Fitting an antibody to a bacterial ester cyclase

A protein surface that mixes charges, exposed backbone and small nonpolar patches poses an awkward chemical problem. Covering the nonpolar parts releases water, but any polar group buried along with them needs a new partner. The site on our target, a bacterial ester cyclase, was such a surface, spread over helices, strands and loops.

The target sequence: MSLVEQNKAILNRYMTAVNNHTVMDVLDLFADNFTDSSAPPGMPSGKEGFLAAHQVLETAFPDVRFTIDKVIAEGDKIGVVATGSGTNAGPFFGIPATGKTVTWWGVRLLRIENGKIAEAWGVFDQMGILQQMGVIPP

The starting antibody Fv: VH: QVQLTESGPGLVAPSQSLSITCTVSGFSLKYYNIHWVRQPPGKGLEWLVVIGYDGEKSYNSALKSRLSISKDNSKSQVFLKMNSLQTDDTAMYYCARNHRMDYWGQGTTLTVSS VL: DIELTQSPATLSVTPGDSVSLSCRASQSVKRLLHWYQQKSHESPRLLIKYADELQSGIPSRFSGSGSGTDFTLSINSVETEDFGMYFCQQPHLSKATFGGGTKLEIK

The predicted pose of the binder on its target:
């Protein structure tokens, strides 16, 4: 099995857990020194901050699901384009729930080292979420 | 192993206050929401309150004036207080994790009696 | 607040029967509805999440359906360990609400 195929399997296990809201069951996929290089200022960049980001989305969108649109893999890197969606049934960064269905897109780049996720970069369309919630204009 | 355990006073007189603690293990309160739910003897489940991973709170509207909730992330404990207890507050009190409540404690019984 | 109405209040069946339990919401909860089982002297246990997703470790004879305001929990070929209380729950607007419950009992 090629390195690329092995790394795609790691991604698939991770994304399955994300969509089942069970990332605690797959924390073994992450390196002990994991860092989220795209963590917002003032947020922890390790596993701690990464878990908090999942809870932000799961709190705001309790039914959140991601569909993988594109995967590119080369060497020790995997790039993912995904669409997230959910019902805004909880608060999002202190903004009250709206009950609206929200859809957004995002990208994530993962570096795999020794069979584990060692580093992540990513961004998602927060502006689009806020626009659909009616907080800011289109 | 994920576990939640409730502890409380068991028996309390009317007009007094309830204080009960949910102690968790196998996960961090920094990343999970905790709900309190009660069940009077022979009756259904009544949701009371949630405290979010971020400390935000939401209350059952009918009970909001009597409820307060707090947590100590470093001690892995969530604290529920209910004031002005009456006999119909007699129930089993549970804590549960997240909105889908995939994990529940075993519950602690509160009896409000003279 | 959103109210959940469960029916029937009590359902008496013989093991091997197939049954359906109803939960109706006072306003749309989309697919944000969960089902729990509570056996005598036990804590509730999550059975079905998000209307139709079976929780890990739950037997496949349990299934859920519905969206919006009308939801159904189905048990295909009831077994003796299935008797007990069943509750639905919704978490919209950061406020959980439980239905009144359905008691599944032996005929």
């Amino acid at each position: 099995m090629s390195l690329v195929e092995q790394n795609k399997a790691i991604l698939n296990r991770y994304m399955t857990a994300v969509n089942n809201h069970t990332v605690m069951d797959v924390l073994d996929l992450f390196a002990d020194n994991f860092t989220d290089s795209s963590a917002p200022p003032g947020m922890p960049s390790g596993k701690e901050g990464f878990l908090a980001a999942h809870q932000v989305l799961e709190t705001a969108f309790p039914d959140v699901r991601f569909t993988i649109d594109k995967v590119i893999a080369e060497g020790d890197k995997i790039g993912v384009v995904a669409t997230g969606s959910g019902t805004n049934a909880g608060p999002f960064f202190g903004i009250p729930a709206t009950g609206k269905t929200v859809t957004w897109w995002g990208v994530r780049l993962l570096r795999i080292e020794n069979g584990k996720i060692a580093e992540a970069w990513g961004v998602f369309d927060q502006m689009g979420i806020l626009q659909q919630m009616g907080v800011i204009p289109p | 192993q994920v576990q939640l355990t409730e502890s409380g006073p068991g028996l309390v007189a009317p007009s007094q206050s309830l204080s009960i603690t949910c102690t968790v293990s196998g996960f961090s309160l920094k990343y999970y929401n905790i709900h309190w739910v009660r069940q009077p003897p022979g009756k259904g489940l009544e949701w009371l309150v949630v405290i979010g991973y971020d400390g935000e709170k939401s209350y059952n509207s009918a009970l909001k004036s009597r409820l307060s909730i707090s947590k100590d992330n470093s001690k892995s404990q969530v604290f529920l207080k209910m004031n002005s207890l009456q006999t119909d507050d007699t129930a089993m009190y549970y804590c549960a994790r997240n909105h889908r409540m995939d994990y529940w404690g075993q519950g602690t019984t509160l009896t409000v009696s003279s | 607040d959103i109210e959940l109405t469960q029916s029937p209040a009590t359902l008496s069946v013989t093991p091997g029967d197939s049954v359906s339990l109803s939960c109706r919401a006072s306003q749309s909860v989309k697919r944000l509805l969960h089902w729990y089982q509570q056996k005598s002297h036990e804590s509730p246990r999550l059975l079905i999440k998000y209307a139709d997703e079976l929780q890990s470790g739950i037997p496949s004879r349990f299934s859920g359906s519905g969206s919006g305001t009308d939801f159904t929990l189905s048990i295909n070929s009831v077994e003796t360990e299935d008797f007990g209380m069943y509750f639905c729950q919704q978490p919209h607007l950061s406020k959980a609400t439980f239905g009144g419950g359905t008691k599944l009992e032996i005929k």

A script chose the substitutions, and each was judged against the incumbent, the best design up to that point. Every structure and every change in binding came from computation, not measurement. Numbering ran sequentially along each chain. I will call antibody residues heavy or light; all others belong to the target.

1. We began with heavy His99→Tyr, in CDR-H3. The histidine lay against target Pro62 and hydrogen-bonded to its backbone. The modelled interface deteriorated sharply, and the starting design stayed. The variant could not be placed reliably on the target, so I can only suggest that the longer ring did not fit where histidine had.

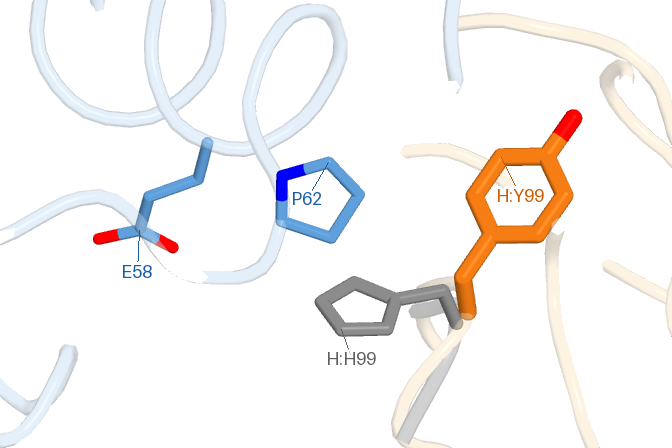
Heavy His99→Tyr near target Glu58 and Pro62, with the old side chain gray, the new one orange and target residues blue. Dashes in these pictures mark polar contacts in a single prediction; a bond that most other predictions lack is treated as absent in the text.

2. Next came light Leu32→Ile, in CDR-L1, where leucine rested on target Pro62, Asp63 and Thr87. This substitution was expected to hurt and was dropped. No dependable model of the complex emerged, leaving no contacts to explain why moving the side chain's branch point mattered in this setting.

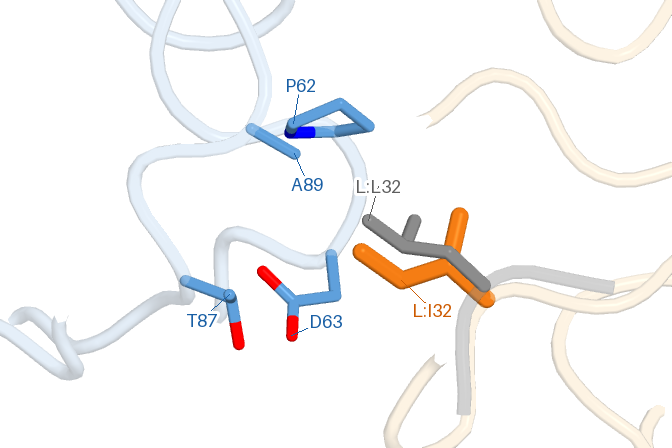
Light Leu32→Ile beside target Pro62, Asp63, Thr87 and Ala89.

3. Heavy Gly52→Trp put a large ring into CDR-H2, where glycine had made no consistent contact. The modelled interface improved, and this became the incumbent. The tryptophan lay against target Thr59 and Pro91, probably covering nonpolar surface that glycine could not reach. Elsewhere, heavy Arg100 gained a salt bridge to Glu58, while heavy Tyr32 left Met24, light His92 left Ala89, and heavy His99 lost its hydrogen bond to the Pro62 backbone.

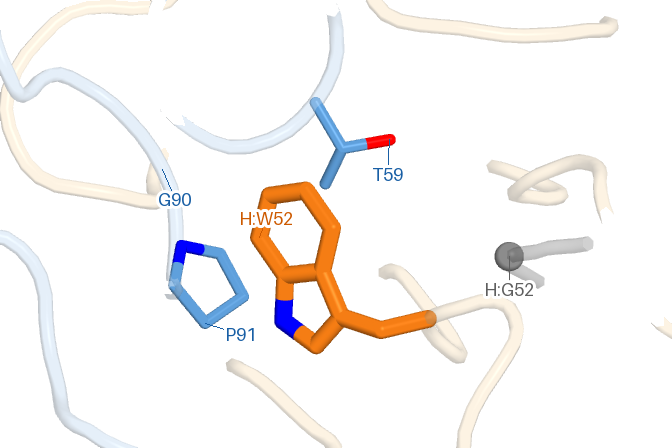
Heavy Gly52→Trp with target Thr59, Gly90 and Pro91.

4. In CDR-L3, light His92→Asn replaced a ring that by then leaned on target Gly99. Predicted binding was essentially unchanged, so histidine stayed. Asparagine only grazed Thr87 and Ala89, which suggested that the ring's contact had been worth little.

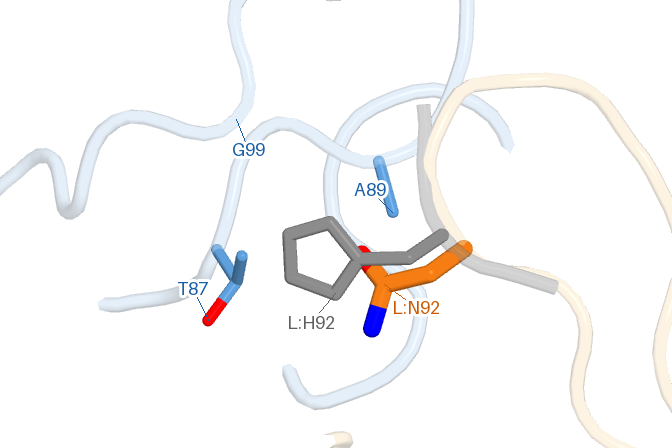
Light His92→Asn near target Thr87, Ala89 and Gly99.

5. Heavy Tyr32→Gln, in CDR-H1, exchanged an aromatic side chain resting on target Gln55 for a flexible amide. The modelled interface held level, and the incumbent remained. Glutamine scarcely reached Gln55, and heavy Asn98 lost its hydrogen bond to that residue. Apparently neither interaction was decisive here.

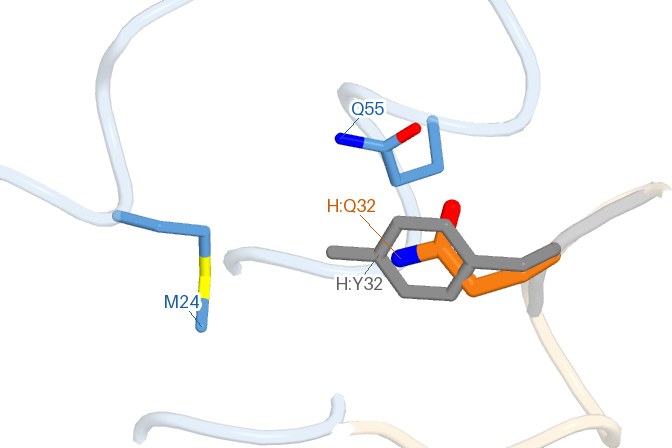
Heavy Tyr32→Gln with target Met24 and Gln55.

6. The next step was light Pro91→Leu, in CDR-L3, where proline just brushed target Ala89. The substitution was expected to help and was carried forward. Leucine also just brushed Ala89, so its own contact did not explain the gain. Further away, heavy His99 and light Tyr50 settled against Glu58, and light Lys49 against His21, while light Leu32 left Thr87 and light Tyr50 lost its hydrogen bond to His21. Replacing the rigid proline may have let neighbouring loops reseat.

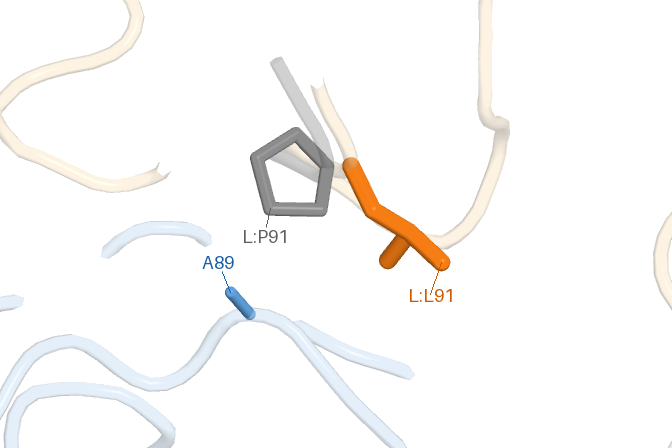
Light Pro91→Leu next to target Ala89.

7. Light Leu32→Ile then came up again, with leucine now touching target Pro62 and Asp63. This time the modelled interface improved, and isoleucine joined the incumbent. It touched the same residues, but light Tyr50 gained contact with Asp63, light Lys49 hydrogen-bonded to the Asn20 backbone, and heavy Arg100 took over from heavy His99 in packing against Glu58. The substitutions accepted since step 2 had probably shifted the fit enough to suit a side chain branched nearer the backbone.

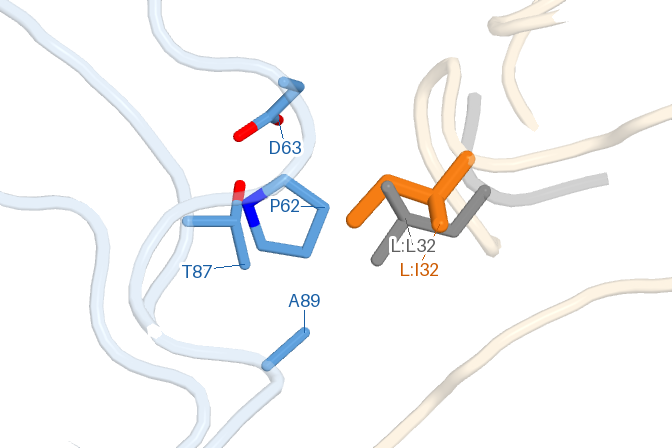
Light Leu32→Ile among target Pro62, Asp63, Thr87 and Ala89.

8. Light Ser94→Asn altered a CDR-L3 residue whose backbone hydrogen-bonded to the backbone of target Ala89. It was expected neither to help nor to hurt, and serine was retained. Asparagine preserved that bond, lay against Ala97 and hydrogen-bonded to the Ala97 backbone. The additions perhaps only repaid the cost of taking the amide out of water.

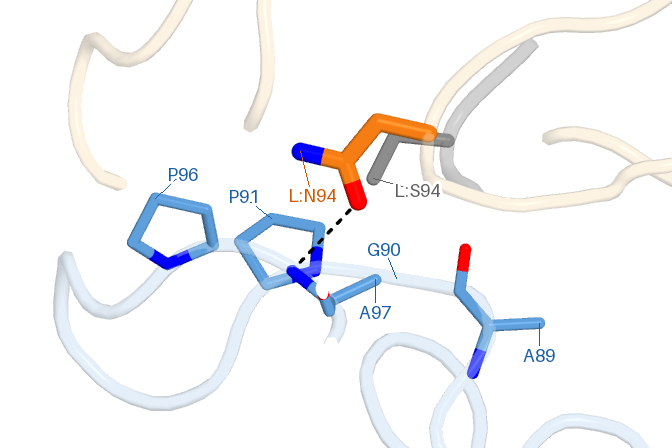
Light Ser94→Asn with target Ala89, Gly90, Pro91, Pro96 and Ala97.

9. Light Ile32→Asn placed a polar group where isoleucine covered target Pro62 and Asp63. Predicted binding fell steeply, so isoleucine stayed. Asparagine made only glancing contact with those residues and Thr87. Although heavy His99 regained Glu58, heavy Arg100 stopped packing there, and hydrogen bonds disappeared from light Tyr50 to Glu58 and from heavy Tyr53 to the Phe93 backbone. A well-fitted nonpolar side chain here seemed to support the seating of both chains.

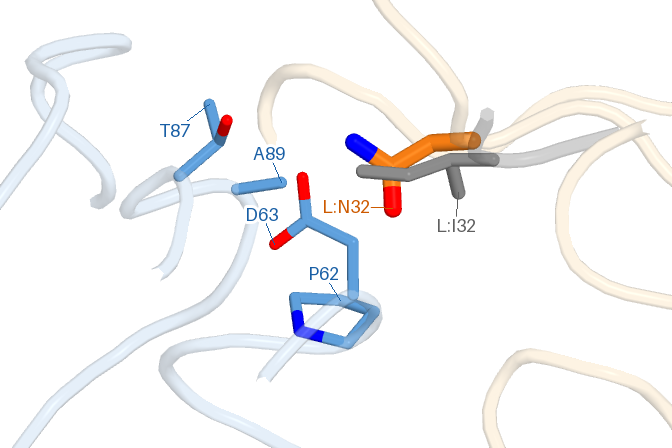
Light Ile32→Asn beside target Pro62, Asp63, Thr87 and Ala89.

10. With light Leu93→Gly, in CDR-L3, we removed a side chain that sat against target Thr98. The modelled interface deteriorated, and leucine was kept. Glycine hardly met Ala89 and Ala97. Lost packing was the likely cause, possibly compounded by a more flexible loop beside the backbone bond from light Ser94.

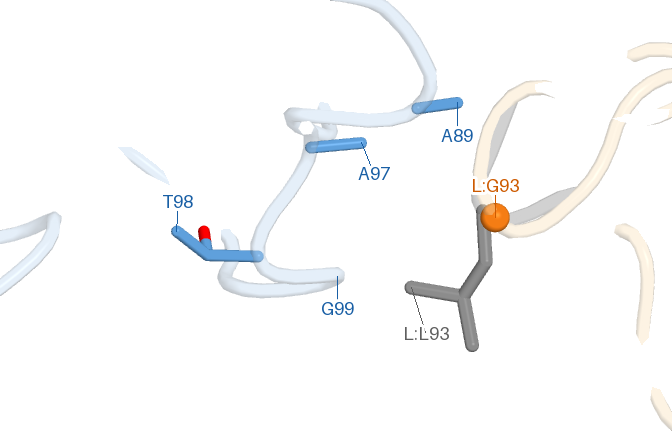
Light Leu93→Gly near target Ala89, Ala97, Thr98 and Gly99.

11. Back in CDR-H3, heavy Asn98→Tyr replaced an amide hydrogen-bonded to target Gln55. The change was expected to hurt, and the incumbent stood. Tyrosine packed against Glu58 and hydrogen-bonded to it, but heavy Arg100 lost its packing there, and light Lys49 its bond to the Asn20 backbone. The ring may have won its contacts by crowding a better-placed neighbour.

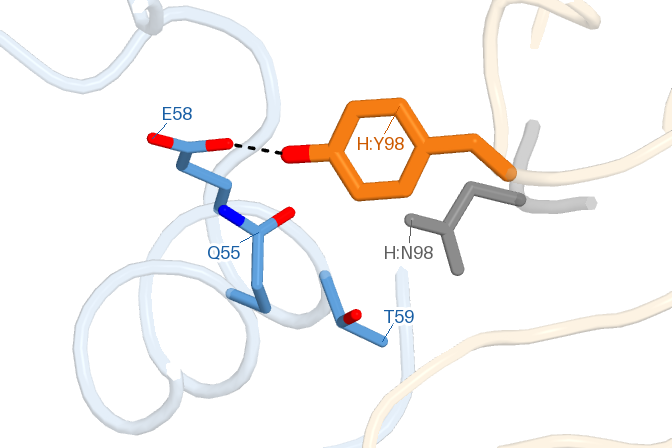
Heavy Asn98→Tyr with target Gln55, Glu58 and Thr59.

12. Heavy Asp54→Leu, in CDR-H2, exchanged a carboxylate hydrogen-bonded to the backbone of target Gly94 for a hydrocarbon of similar shape. The modelled interface improved, giving a new incumbent. Leucine rested on Phe93, and heavy Glu56 took up hydrogen bonding to the Gly94 backbone, although heavy Tyr53 lost its bond to the Phe93 backbone. The likely benefit was hydrophobic contact gained while Gly94 still had a polar partner.

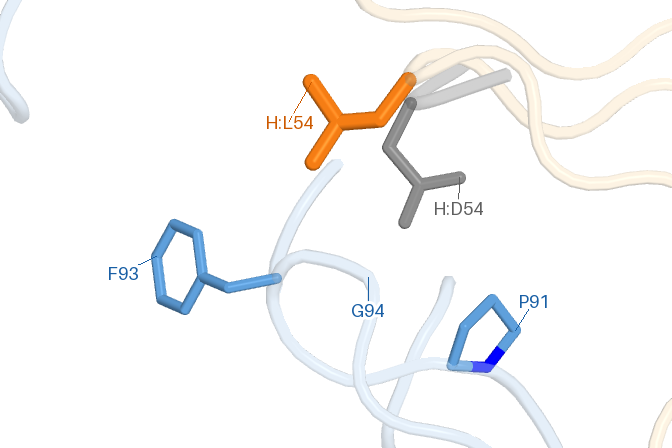
Heavy Asp54→Leu beside target Pro91, Phe93 and Gly94.

13. Light Ser56→Arg brought a positive charge to CDR-L2, where serine hydrogen-bonded to target Asp25. Predicted binding stayed about the same, and the substitution was not adopted. Arginine formed a salt bridge with Asp25, while light Lys49 lost its bond to the Asn20 backbone. That loss, or the cost of ordering a long side chain, may have offset the charge pairing.

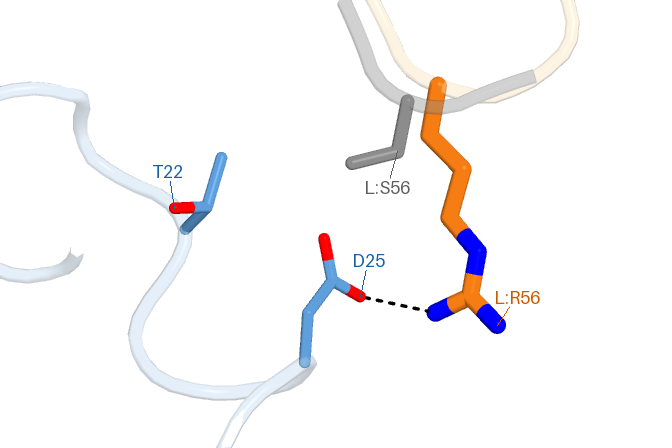
Light Ser56→Arg near target Thr22 and Asp25.

14. Light Tyr50→Trp enlarged a CDR-L2 ring that touched target His21, Pro62 and Asp63 and hydrogen-bonded to Glu58 and the Pro62 backbone. The modelled interface deteriorated, so tyrosine remained. Tryptophan kept all of this except the bond to Glu58, but heavy Arg100 stopped packing against Glu58, and light Lys49 lost hold of Asn20 and His21. The missing hydroxyl and the extra bulk probably both contributed.

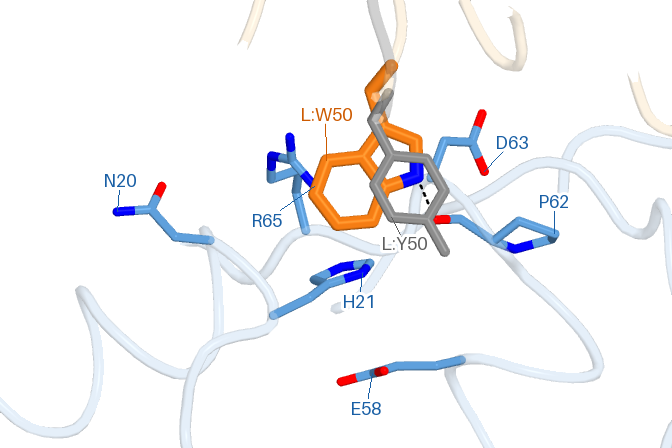
Light Tyr50→Trp among target Asn20, His21, Glu58, Pro62, Asp63 and Arg65.

The best design was therefore the incumbent from step 12, carrying heavy Gly52→Trp + heavy Asp54→Leu + light Leu32→Ile + light Pro91→Leu. Its interface was modelled with confidence, and its predicted binding was far better than that of the starting antibody.

Its sequence: VH: QVQLTESGPGLVAPSQSLSITCTVSGFSLKYYNIHWVRQPPGKGLEWLVVIWYLGEKSYNSALKSRLSISKDNSKSQVFLKMNSLQTDDTAMYYCARNHRMDYWGQGTTLTVSS VL: DIELTQSPATLSVTPGDSVSLSCRASQSVKRILHWYQQKSHESPRLLIKYADELQSGIPSRFSGSGSGTDFTLSINSVETEDFGMYFCQQLHLSKATFGGGTKLEIK

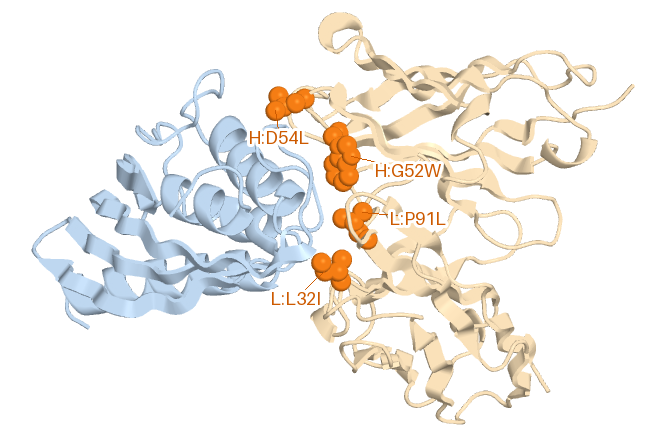
The whole final complex, with the target pale blue, the antibody pale orange and side chains that differ from the start as orange spheres.

So what did this target want from a binder? The predictions favored nonpolar side chains fitted to its loops: a large aromatic at heavy 52 against Pro91 and nearby Thr59, leucine at heavy 54 against Phe93, and leucine at light 93 against Thr98. They also favored leucine at light 91, probably for indirect reasons. Around target Pro62, they preferred histidine at heavy 99, tyrosine at light 50 and an aliphatic residue at light 32, where isoleucine beat leucine only after other positions had changed.

Polar contacts accompanied that packing in the final model. A small amide at heavy 98 met Gln55, and the backbone of light 94 paired with that of Ala89. Heavy Arg100 and light Glu53 formed salt bridges with Glu58 and Arg65, respectively, though neither was tested by substitution.

The predictions argued against larger rings at heavy 98, heavy 99 and light 50, against a polar amide at light 32, and against stripping the side chain from light 93. An extra hydrogen bond at light 94 or a salt bridge at light 56 brought no clear gain. On balance, they favored covering the available nonpolar surface while leaving room for neighbouring polar groups to find their partners.